# A nanobody on the face of uL14

The surface in question lay on bacterial large ribosomal subunit protein uL14, where strands, loops and part of a helix brought hydrophobic and charged side chains together. The binder was a nanobody of 118 residues, numbered sequentially rather than by an antibody scheme. Every structure and binding effect here came from computation, and none from laboratory measurement.

Target sequence: MIQRQSYLNVADNSGAKKVQMIGIPYALRQYVSVGDVVTVTVKEATPNGAAKKGKVYRAVVVRVAKELKRSDGSYIKFDDNAVILLNQYGESLGTRILGPIAREVRNRGFTKIASLAAEVV

Starting nanobody: QVQLVQSGGGLVQAGGSLRLSCAASVRISSIYVMGWYRQAPGKQRELVADIWSDGDTAYADSGKGRFTISRDNAKNTVYLQMNRLKPEDTAVYYCHALLDRRSPREAWGQGTQVTVSS

Predicted starting complex, target first:
């Protein structure tokens, strides 16, 4: 379950390694899921990456560890909770996606992000 | 199309205050998140503050304790109150809206210059 101030992995190559979720509507904190946009602060980052430690970014959730029920009745879950950091244009701050992302990300209109992923599940 | 019209800004001495306004063409209570970005010369545009559809707020460290984001739903306007301004706050400030929870649909204001002199 993703909650307020939860730490999330970063599924892009922006240089950010760990982020903390600091901005979502209160009502969504127990129900944050794939395709949701949140605000995060970077807690761990490589020294030369596009993402900077201590800076705040918008991010889209691309993996959740809690089971996600789909409209066809099937379930999916991932091994972690992960986000992609967004630039000012709503595109990935990094140039590559690391690991799989949920197809809900594409279905909700993040098609450029989905196109960077090797695996959309 | 959602339009965001900014006002406020200008020149102020260090230690001073300014209030930026951003009026939306639709009900702001229906907008998922609005916020303020800023861009200093030669730097990337950075997020300063957010206000969400339920009124919850988030701040970047650079303005925490000095900046306050707020809204007036009746006027469809979001504000950024900036106090104890520093020369490093000098930038063009942009209002931004993300219209839906799970969509890249967005709108930007035209930008307003804030200049803080020493």
């Amino acid at each position: 379950m993703i909650q307020r101030q939860s730490y999330l992995n970063v599924a892009d190559n922006s240089g950010a390694k760990k982020v903390q979720m600091i901005g979502i509507p209160y009502a969504l904190r127990q129900y944050v899921s794939v395709g949701d946009v949140v605000t995060v602060t970077v807690k761990e980052a490589t020294p030369n990456g596009a993402a900077k430690k201590g800076k705040v970014y918008r991010a889209v959730v691309v993996r959740v560890a809690k089971e996600l029920k789909r409209s066809d009745g099937s379930y999916i879950k991932f091994d972690d909770n992960a986000v992609i950091l967004l630039n000012q244009y709503g595109e990935s701050l990094g140039t590559r996606i690391l690991g799989p992302i949920a197809r809900e990300v594409r279905n909700r209109g993040f098609t450029k992000i989905a196109s960077l992923a090797a695996e959309v599940v | 199309q959602v339009q965001l019209v900014q006002s406020g800004g200008g020149l102020v001495q260090a230690g001073g205050s300014l209030r930026l306004s951003c009026a939306a063409s639709v009900r702001i209570s229906s907008i998922y998140v609005m916020g303020w970005y800023r861009q200093a010369p030669g730097k990337q545009r950075e997020l300063v503050a957010d206000i969400w559809s339920d009124g919850d707020t988030a701040y970047a460290d650079s303005g925490k304790g000095r900046f306050t984001i707020s809204r007036d739903n009746a006027k469809n306007t979001v504000y950024l109150q900036m106090n104890r301004l520093k020369p490093e706050d000098t930038a063009v400030y942009y209002c931004h809206a993300l219209l839906d929870r799970r969509s890249p649909r967005e709108a930007w204001g035209q930008g307003t210059q804030v200049t803080v002199s020493s």

At the outset, the binder's CDR2 loop laid Trp52 against target Gly23, Ile24, Pro25 and Val38, while its Asp50 paired with target Arg58. CDR1 rested on target Val37, and CDR3 reached toward target Arg108 and Phe110. Each design was built on, and compared with, the best so far: the incumbent.

## The CDR2 and CDR3 edges

The D54G+S103R+P104V variant showed better predicted binding and became the incumbent. Binder Ser103 had only grazed the target, whereas the longer arginine hydrogen-bonded to the backbone of target Tyr89 and Gly90 and leaned on Phe110. That reach may have offset the losses: Gly54 gave up a hydrogen bond to the target's Tyr26 backbone, and Val104 lacked the proline's contacts with target Gly109 and Phe110.

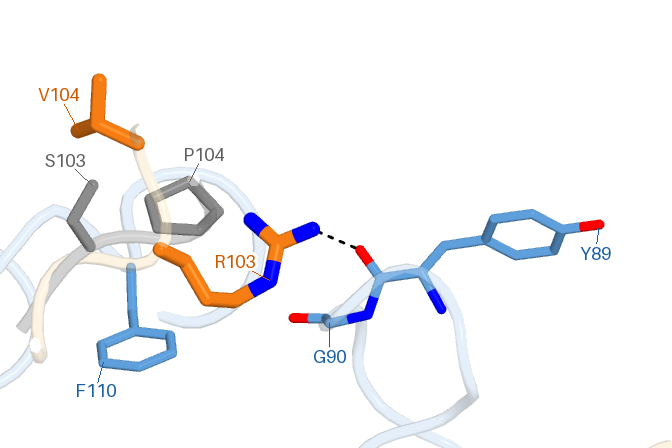
S103R+P104V near target Tyr89, Gly90 and Phe110, with the old binder laid onto the new pose; old side chains are gray, new ones orange and target residues blue. Throughout, dashed lines are the polar contacts of just the one model drawn; the discussion ignores those that don't recur across predictions.

## Around Pro25 and Arg58 of the target

Next came S53T+T57P, which sharply diminished predicted binding. Both binder positions had made only glancing contact. Thr53 gained a backbone hydrogen bond to target Tyr26, but binder Tyr32 lost its hold on target Val37, and binder Asp56 its bond to the target's Ile24 backbone. Proline restricts the backbone and may have distorted CDR2, though it was not tested alone.

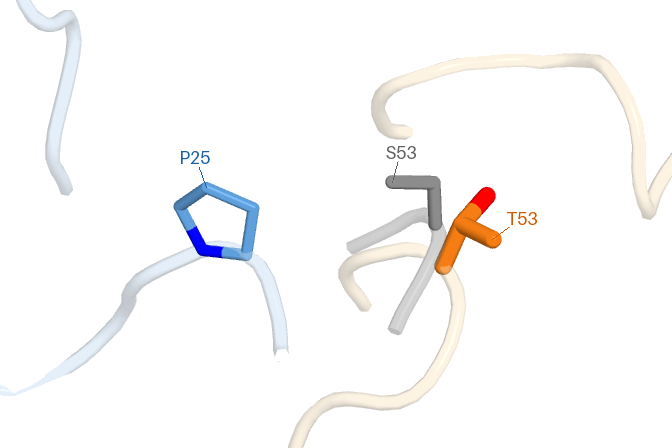
S53T beside target Pro25.

The binder bearing V33K+G35V+G54D fell far below the incumbent in predicted binding, with no reliable pose. Binder Val33 had rested on target Arg58 and Gly35 had brushed it, so the substitutions plausibly brought like charge and bulk to that arginine. Asp54 merely restored the starting residue.

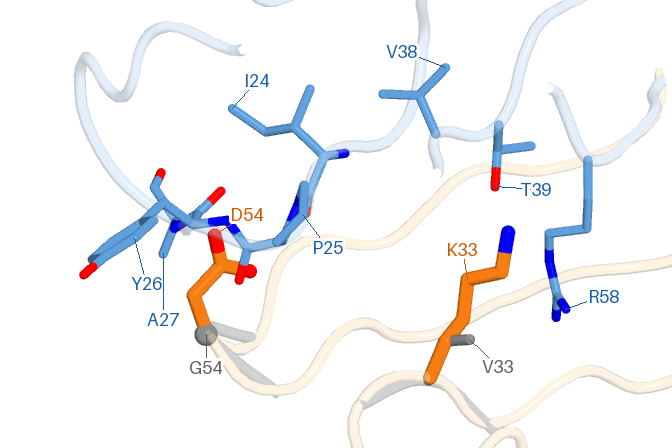
V33K+G54D laid onto the earlier pose, with target Pro25, Tyr26 and Arg58.

The D50A+G54S+R103Y variant showed much poorer predicted binding and docked differently. Alanine could not keep binder Asp50's salt bridge to target Arg58 or its hydrogen bond to Thr39, a plausible cause. Tyr103 lay on target Pro25 and Val37, away from the arginine's former site, and Ser54 found no lasting partner.

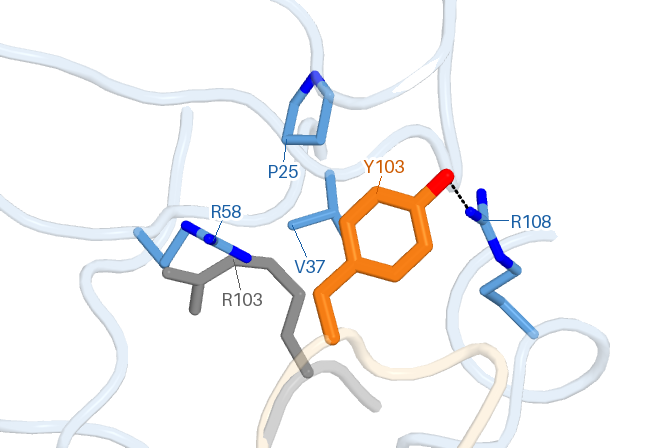
R103Y with target Pro25, Val37 and Arg58, the old binder laid onto the new pose.

Then W52F was examined alone. It greatly enhanced predicted binding and was carried forward. Phenylalanine kept the tryptophan's packing on target Gly23, Ile24, Pro25, Val38 and Thr39, but gave up contact with Val37 and Arg58 and a hydrogen bond to Thr39. Meanwhile, binder Tyr37 reached target Arg58 and Gln88, and the binder's Thr57 backbone bonded to target Arg4. The smaller ring seemed to let the surrounding surfaces settle together.

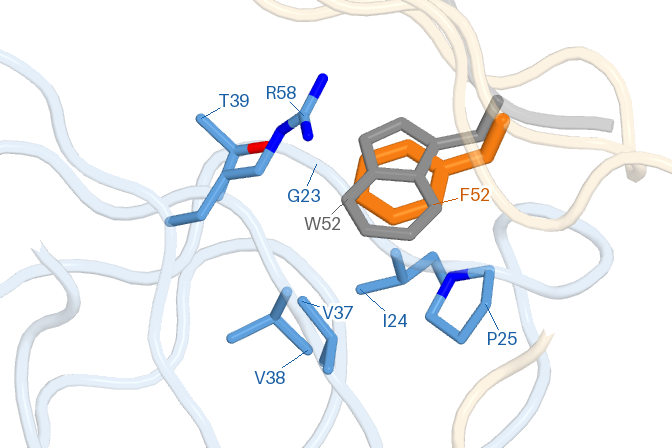
W52F among target Gly23, Ile24, Pro25, Val38 and Thr39.

The binder bearing G35N+S53T+D56E was predicted to underperform the incumbent badly, and its placement was uncertain. Binder Asp56 had paired with target Arg4 and bonded to the Ile24 backbone. Glutamate kept the charge but perhaps overshot that geometry; alternatively, Asn35 may have crowded target Arg58. Ser53 had only skimmed target Pro25.

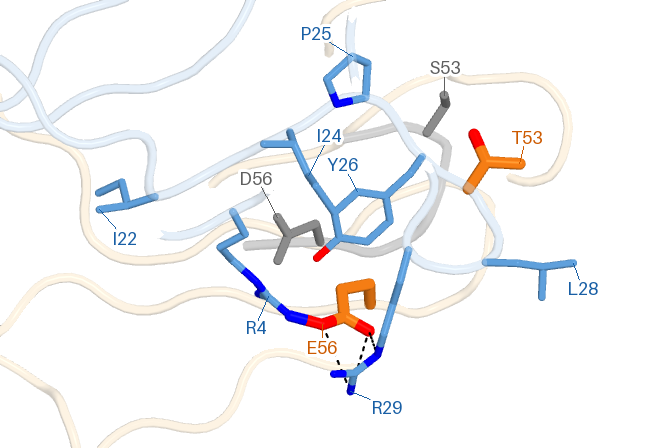
D56E+S53T near target Arg4, Ile24 and Pro25.

The V33D+S53L+A58D variant showed far poorer predicted binding, again without a trustworthy pose. Binder Ala58 had fitted against target Ile22 and Thr39, where a carboxylate could be costly to shield from water. Asp33 offered target Arg58 an opposite charge, but that did not rescue a design that also placed leucine at the lightly engaged position 53.

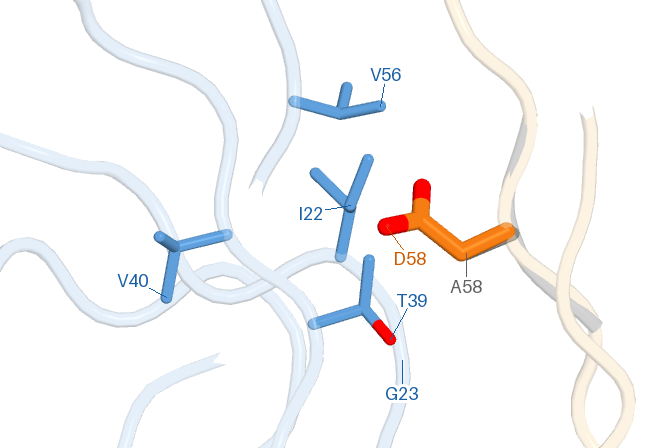
A58D laid onto the earlier pose, near target Ile22 and Thr39.

With F52L, predicted binding was severely diminished and no dependable pose emerged. Leucine remained hydrophobic, so greasiness alone appeared insufficient. The target patch from Gly23 to Pro25 probably suited the broad, flat face of a ring.

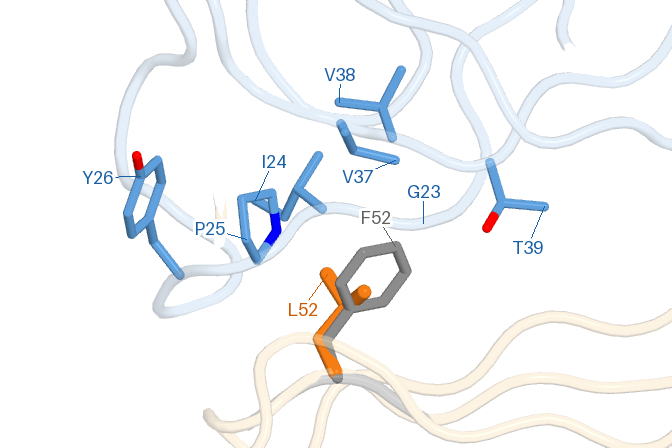
F52L laid onto the earlier pose, against target Gly23, Ile24, Pro25 and Val38.

The binder bearing G35Y+T57M+A58S trailed the incumbent by a wide predicted margin and adopted another pose. Tyr35 met target Pro25 and Thr39, while Met57 and Ser58 had moved from target Arg4, Ile22 and Thr39 to Arg58. A ring replacing glycine may have prevented the original fit, and the new contacts apparently did not compensate.

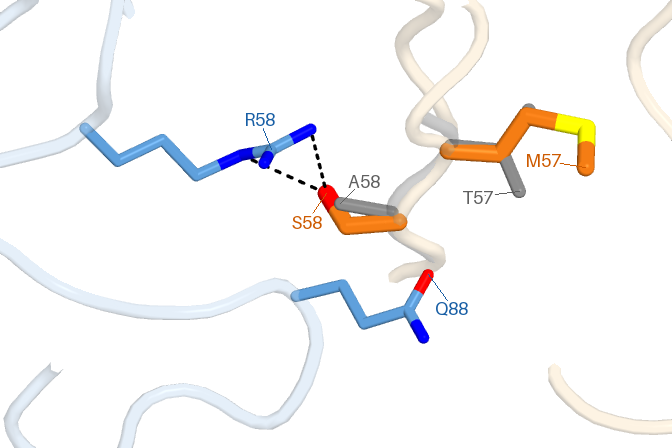
A58S+T57M near target Arg58 and Gln88, with the old binder laid onto the new pose.

## Val37, the Pro25 patch and Tyr89 of the target

The Y32L+S53T+L98F variant showed essentially unchanged predicted binding, so the incumbent stayed. Leu32 still touched target Val37 but lost the tyrosine's backbone bond there and its contact with Pro25. Phe98 kept target Val37 and added Phe110, so gain and loss may have cancelled. Thr53 still only grazed target Pro25, and its tolerance here suggested that its companions had caused the earlier declines.

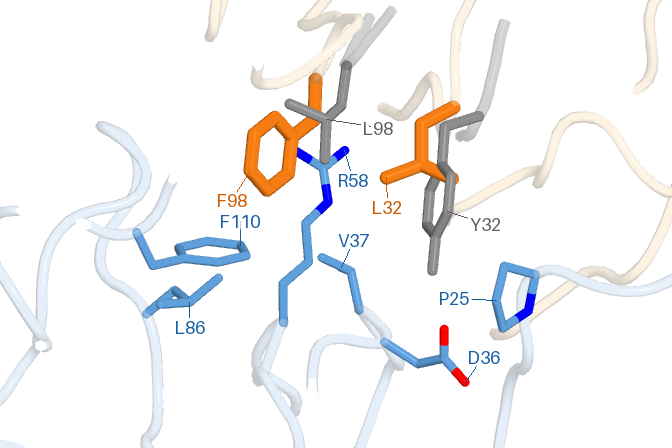
L98F+Y32L near target Pro25, Val37 and Phe110.

When F52K was examined, predicted binding dropped steeply and the binder could not be placed with confidence. Lysine replaced the ring with a flexible, charged chain, presumably a poor match for target Ile24, Pro25 and Val38.

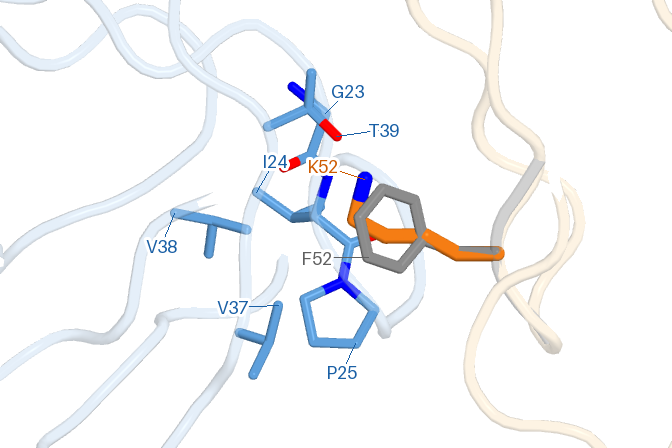
F52K laid onto the earlier pose, among target Ile24, Pro25 and Val38.

The binder bearing E106W was predicted to perform like the incumbent and was not kept. Tryptophan packed on target Tyr89, which the glutamate had scarcely reached. However, binder Tyr37 lost contact with target Arg58 and Gln88, and binder Asp56 no longer packed on target Arg4, perhaps erasing any gain.

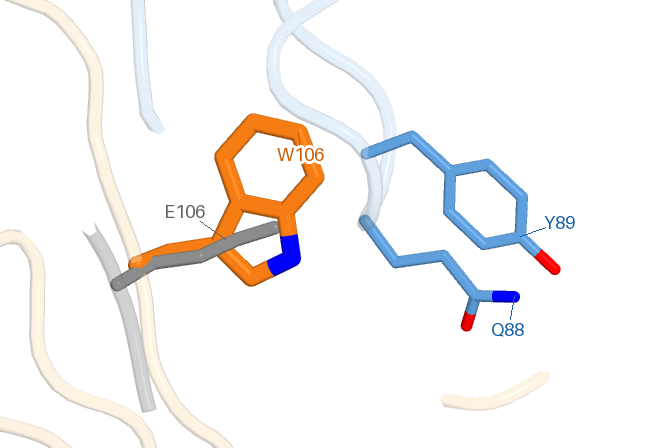
E106W beside target Gln88 and Tyr89.

## The target's arginines and their neighbours

The Y59H+R101G variant showed better predicted binding and became the incumbent. Binder Arg101 had formed a salt bridge with target Asp36 and a hydrogen bond with Tyr26, but it also pressed against the like-charged Arg108. Glycine surrendered those interactions, and relief from repulsion may have outweighed the cost. His59 brushed target Ile22 and Val56 just as the tyrosine had, though its contribution could not be separated.

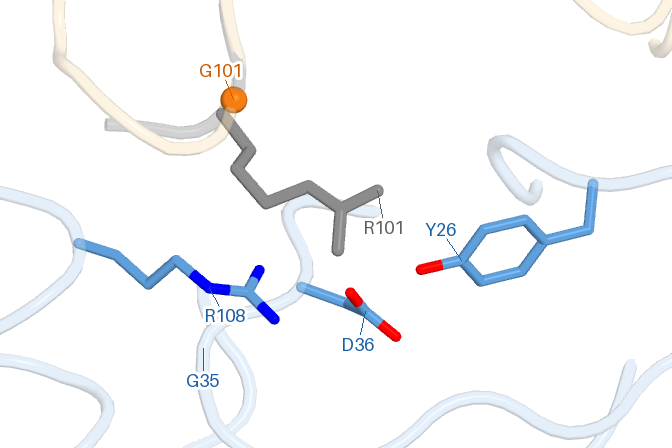
R101G near target Tyr26, Asp36 and Arg108.

Next, A58K+H96Y+R102N greatly diminished predicted binding and left no credible pose. Asn102 removed another positive charge from beside target Arg108. Yet Lys58 put a long, charged chain where alanine had nestled against target Ile22 and Thr39, and Tyr96 replaced a histidine bonded to target Arg58. Either could have dominated.

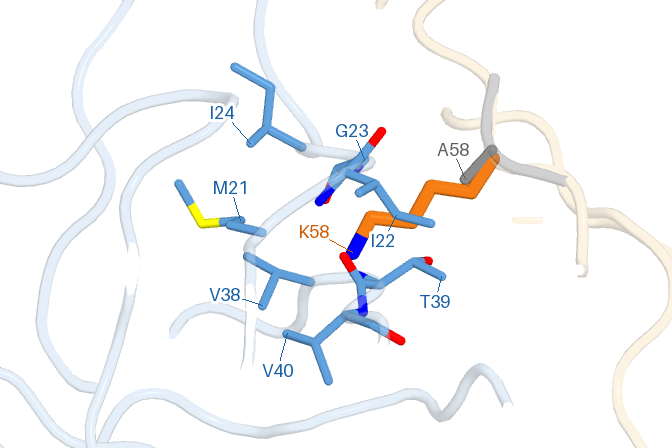
A58K laid onto the earlier pose, near target Ile22 and Thr39.

The binder bearing G35S+S53L fell far short of the incumbent in predicted binding. Ser35 gained a hydrogen bond to target Arg58, but binder Tyr37 and Asp50 stopped packing against that arginine. Leu53, like the serine before it, hardly met target Pro25. Even a small side chain at binder position 35 may have disturbed the arginine's seat, although the leucine could not be cleared.

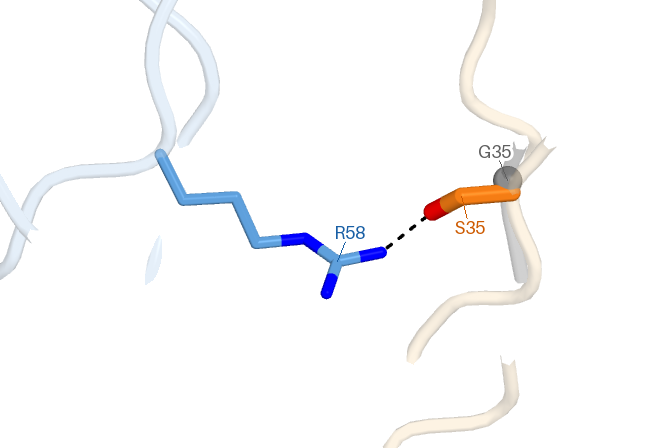
G35S beside target Arg58.

The G35W+D56S+R102A variant showed much poorer predicted binding, in a different pose. Ser56 lacked the aspartate's salt bridge to target Arg4 and lay instead by Arg58 and Gln88. Trp35 met target Thr39, and Ala102 left target Arg108 for Lys43. Added bulk and a lost charge pair could each have driven the shift.

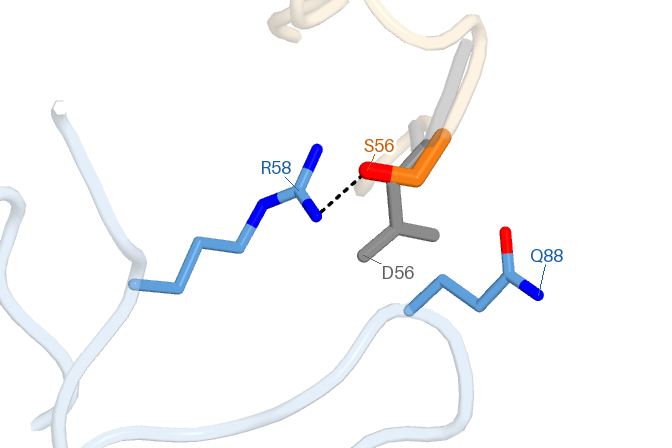
D56S near target Arg58 and Gln88, with the old binder laid onto the new pose.

With F52I+D56S, predicted binding was again heavily diminished and the pose changed. Ile52 left the target's Pro25 patch for Val56, Tyr57 and Arg58, while Ser56 exchanged target Arg4 and Ile24 for a backbone bond with Arg58. Losing both ring and carboxylate probably unmoored CDR2.

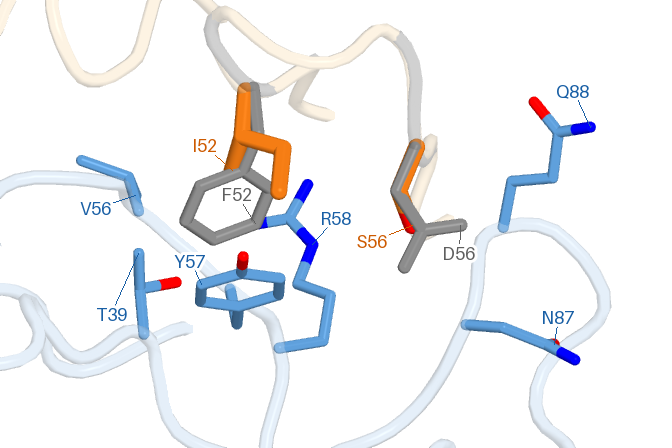
F52I+D56S near target Val56, Tyr57 and Arg58, with the old binder laid onto the new pose.

The binder bearing G54A+D100L+E106T outperformed the incumbent in predicted binding and replaced it. Binder Asp100 had lacked a stable partner, whereas leucine packed on target Val37, Arg108 and Phe110. Ala54 gained contact with target Tyr26, and Thr106 settled on Tyr89. The backbone of binder Val104 also bonded to target Gly109. Closer nonpolar packing offered a likely explanation, though no single substitution could claim the credit.

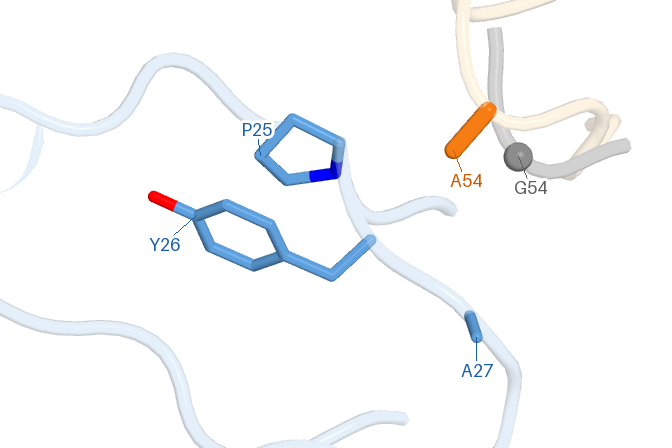
G54A beside target Pro25, Tyr26 and Ala27.

## The whole interface

That design was the best overall, with a confidently modelled interface and far better predicted binding than the start. It carried W52F+D54A+Y59H+D100L+R101G+S103R+P104V+E106T, although binder Arg103 no longer figured among the contacts.

Final nanobody: QVQLVQSGGGLVQAGGSLRLSCAASVRISSIYVMGWYRQAPGKQRELVADIFSAGDTAHADSGKGRFTISRDNAKNTVYLQMNRLKPEDTAVYYCHALLLGRRVRTAWGQGTQVTVSS

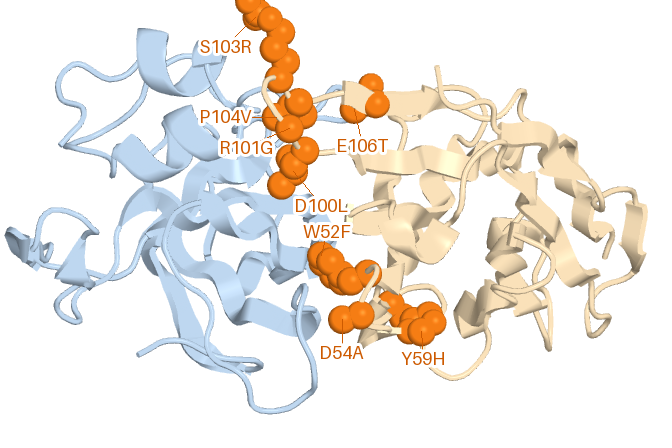
The final complex, with the target pale blue, the binder pale orange and side chains differing from the start as orange spheres.

What did this target want? The predictions most clearly favored phenylalanine at binder position 52, against target Gly23 to Pro25, Val38 and Thr39. Tryptophan was less suitable, and leucine or lysine much less so.

On evidence from combined substitutions, they also favored keeping binder Asp50 and His96 at target Arg58, binder Asp56 at target Arg4, and small residues at binder positions 35 and 58, namely glycine and alanine. In CDR3, they favored leucine at 100 on the target's Val37 and Phe110 patch, and glycine over arginine at 101, beside target Arg108.

They argued against crowding target Arg58, placing charge against target Ile22, or trading these anchors for isolated new hydrogen bonds.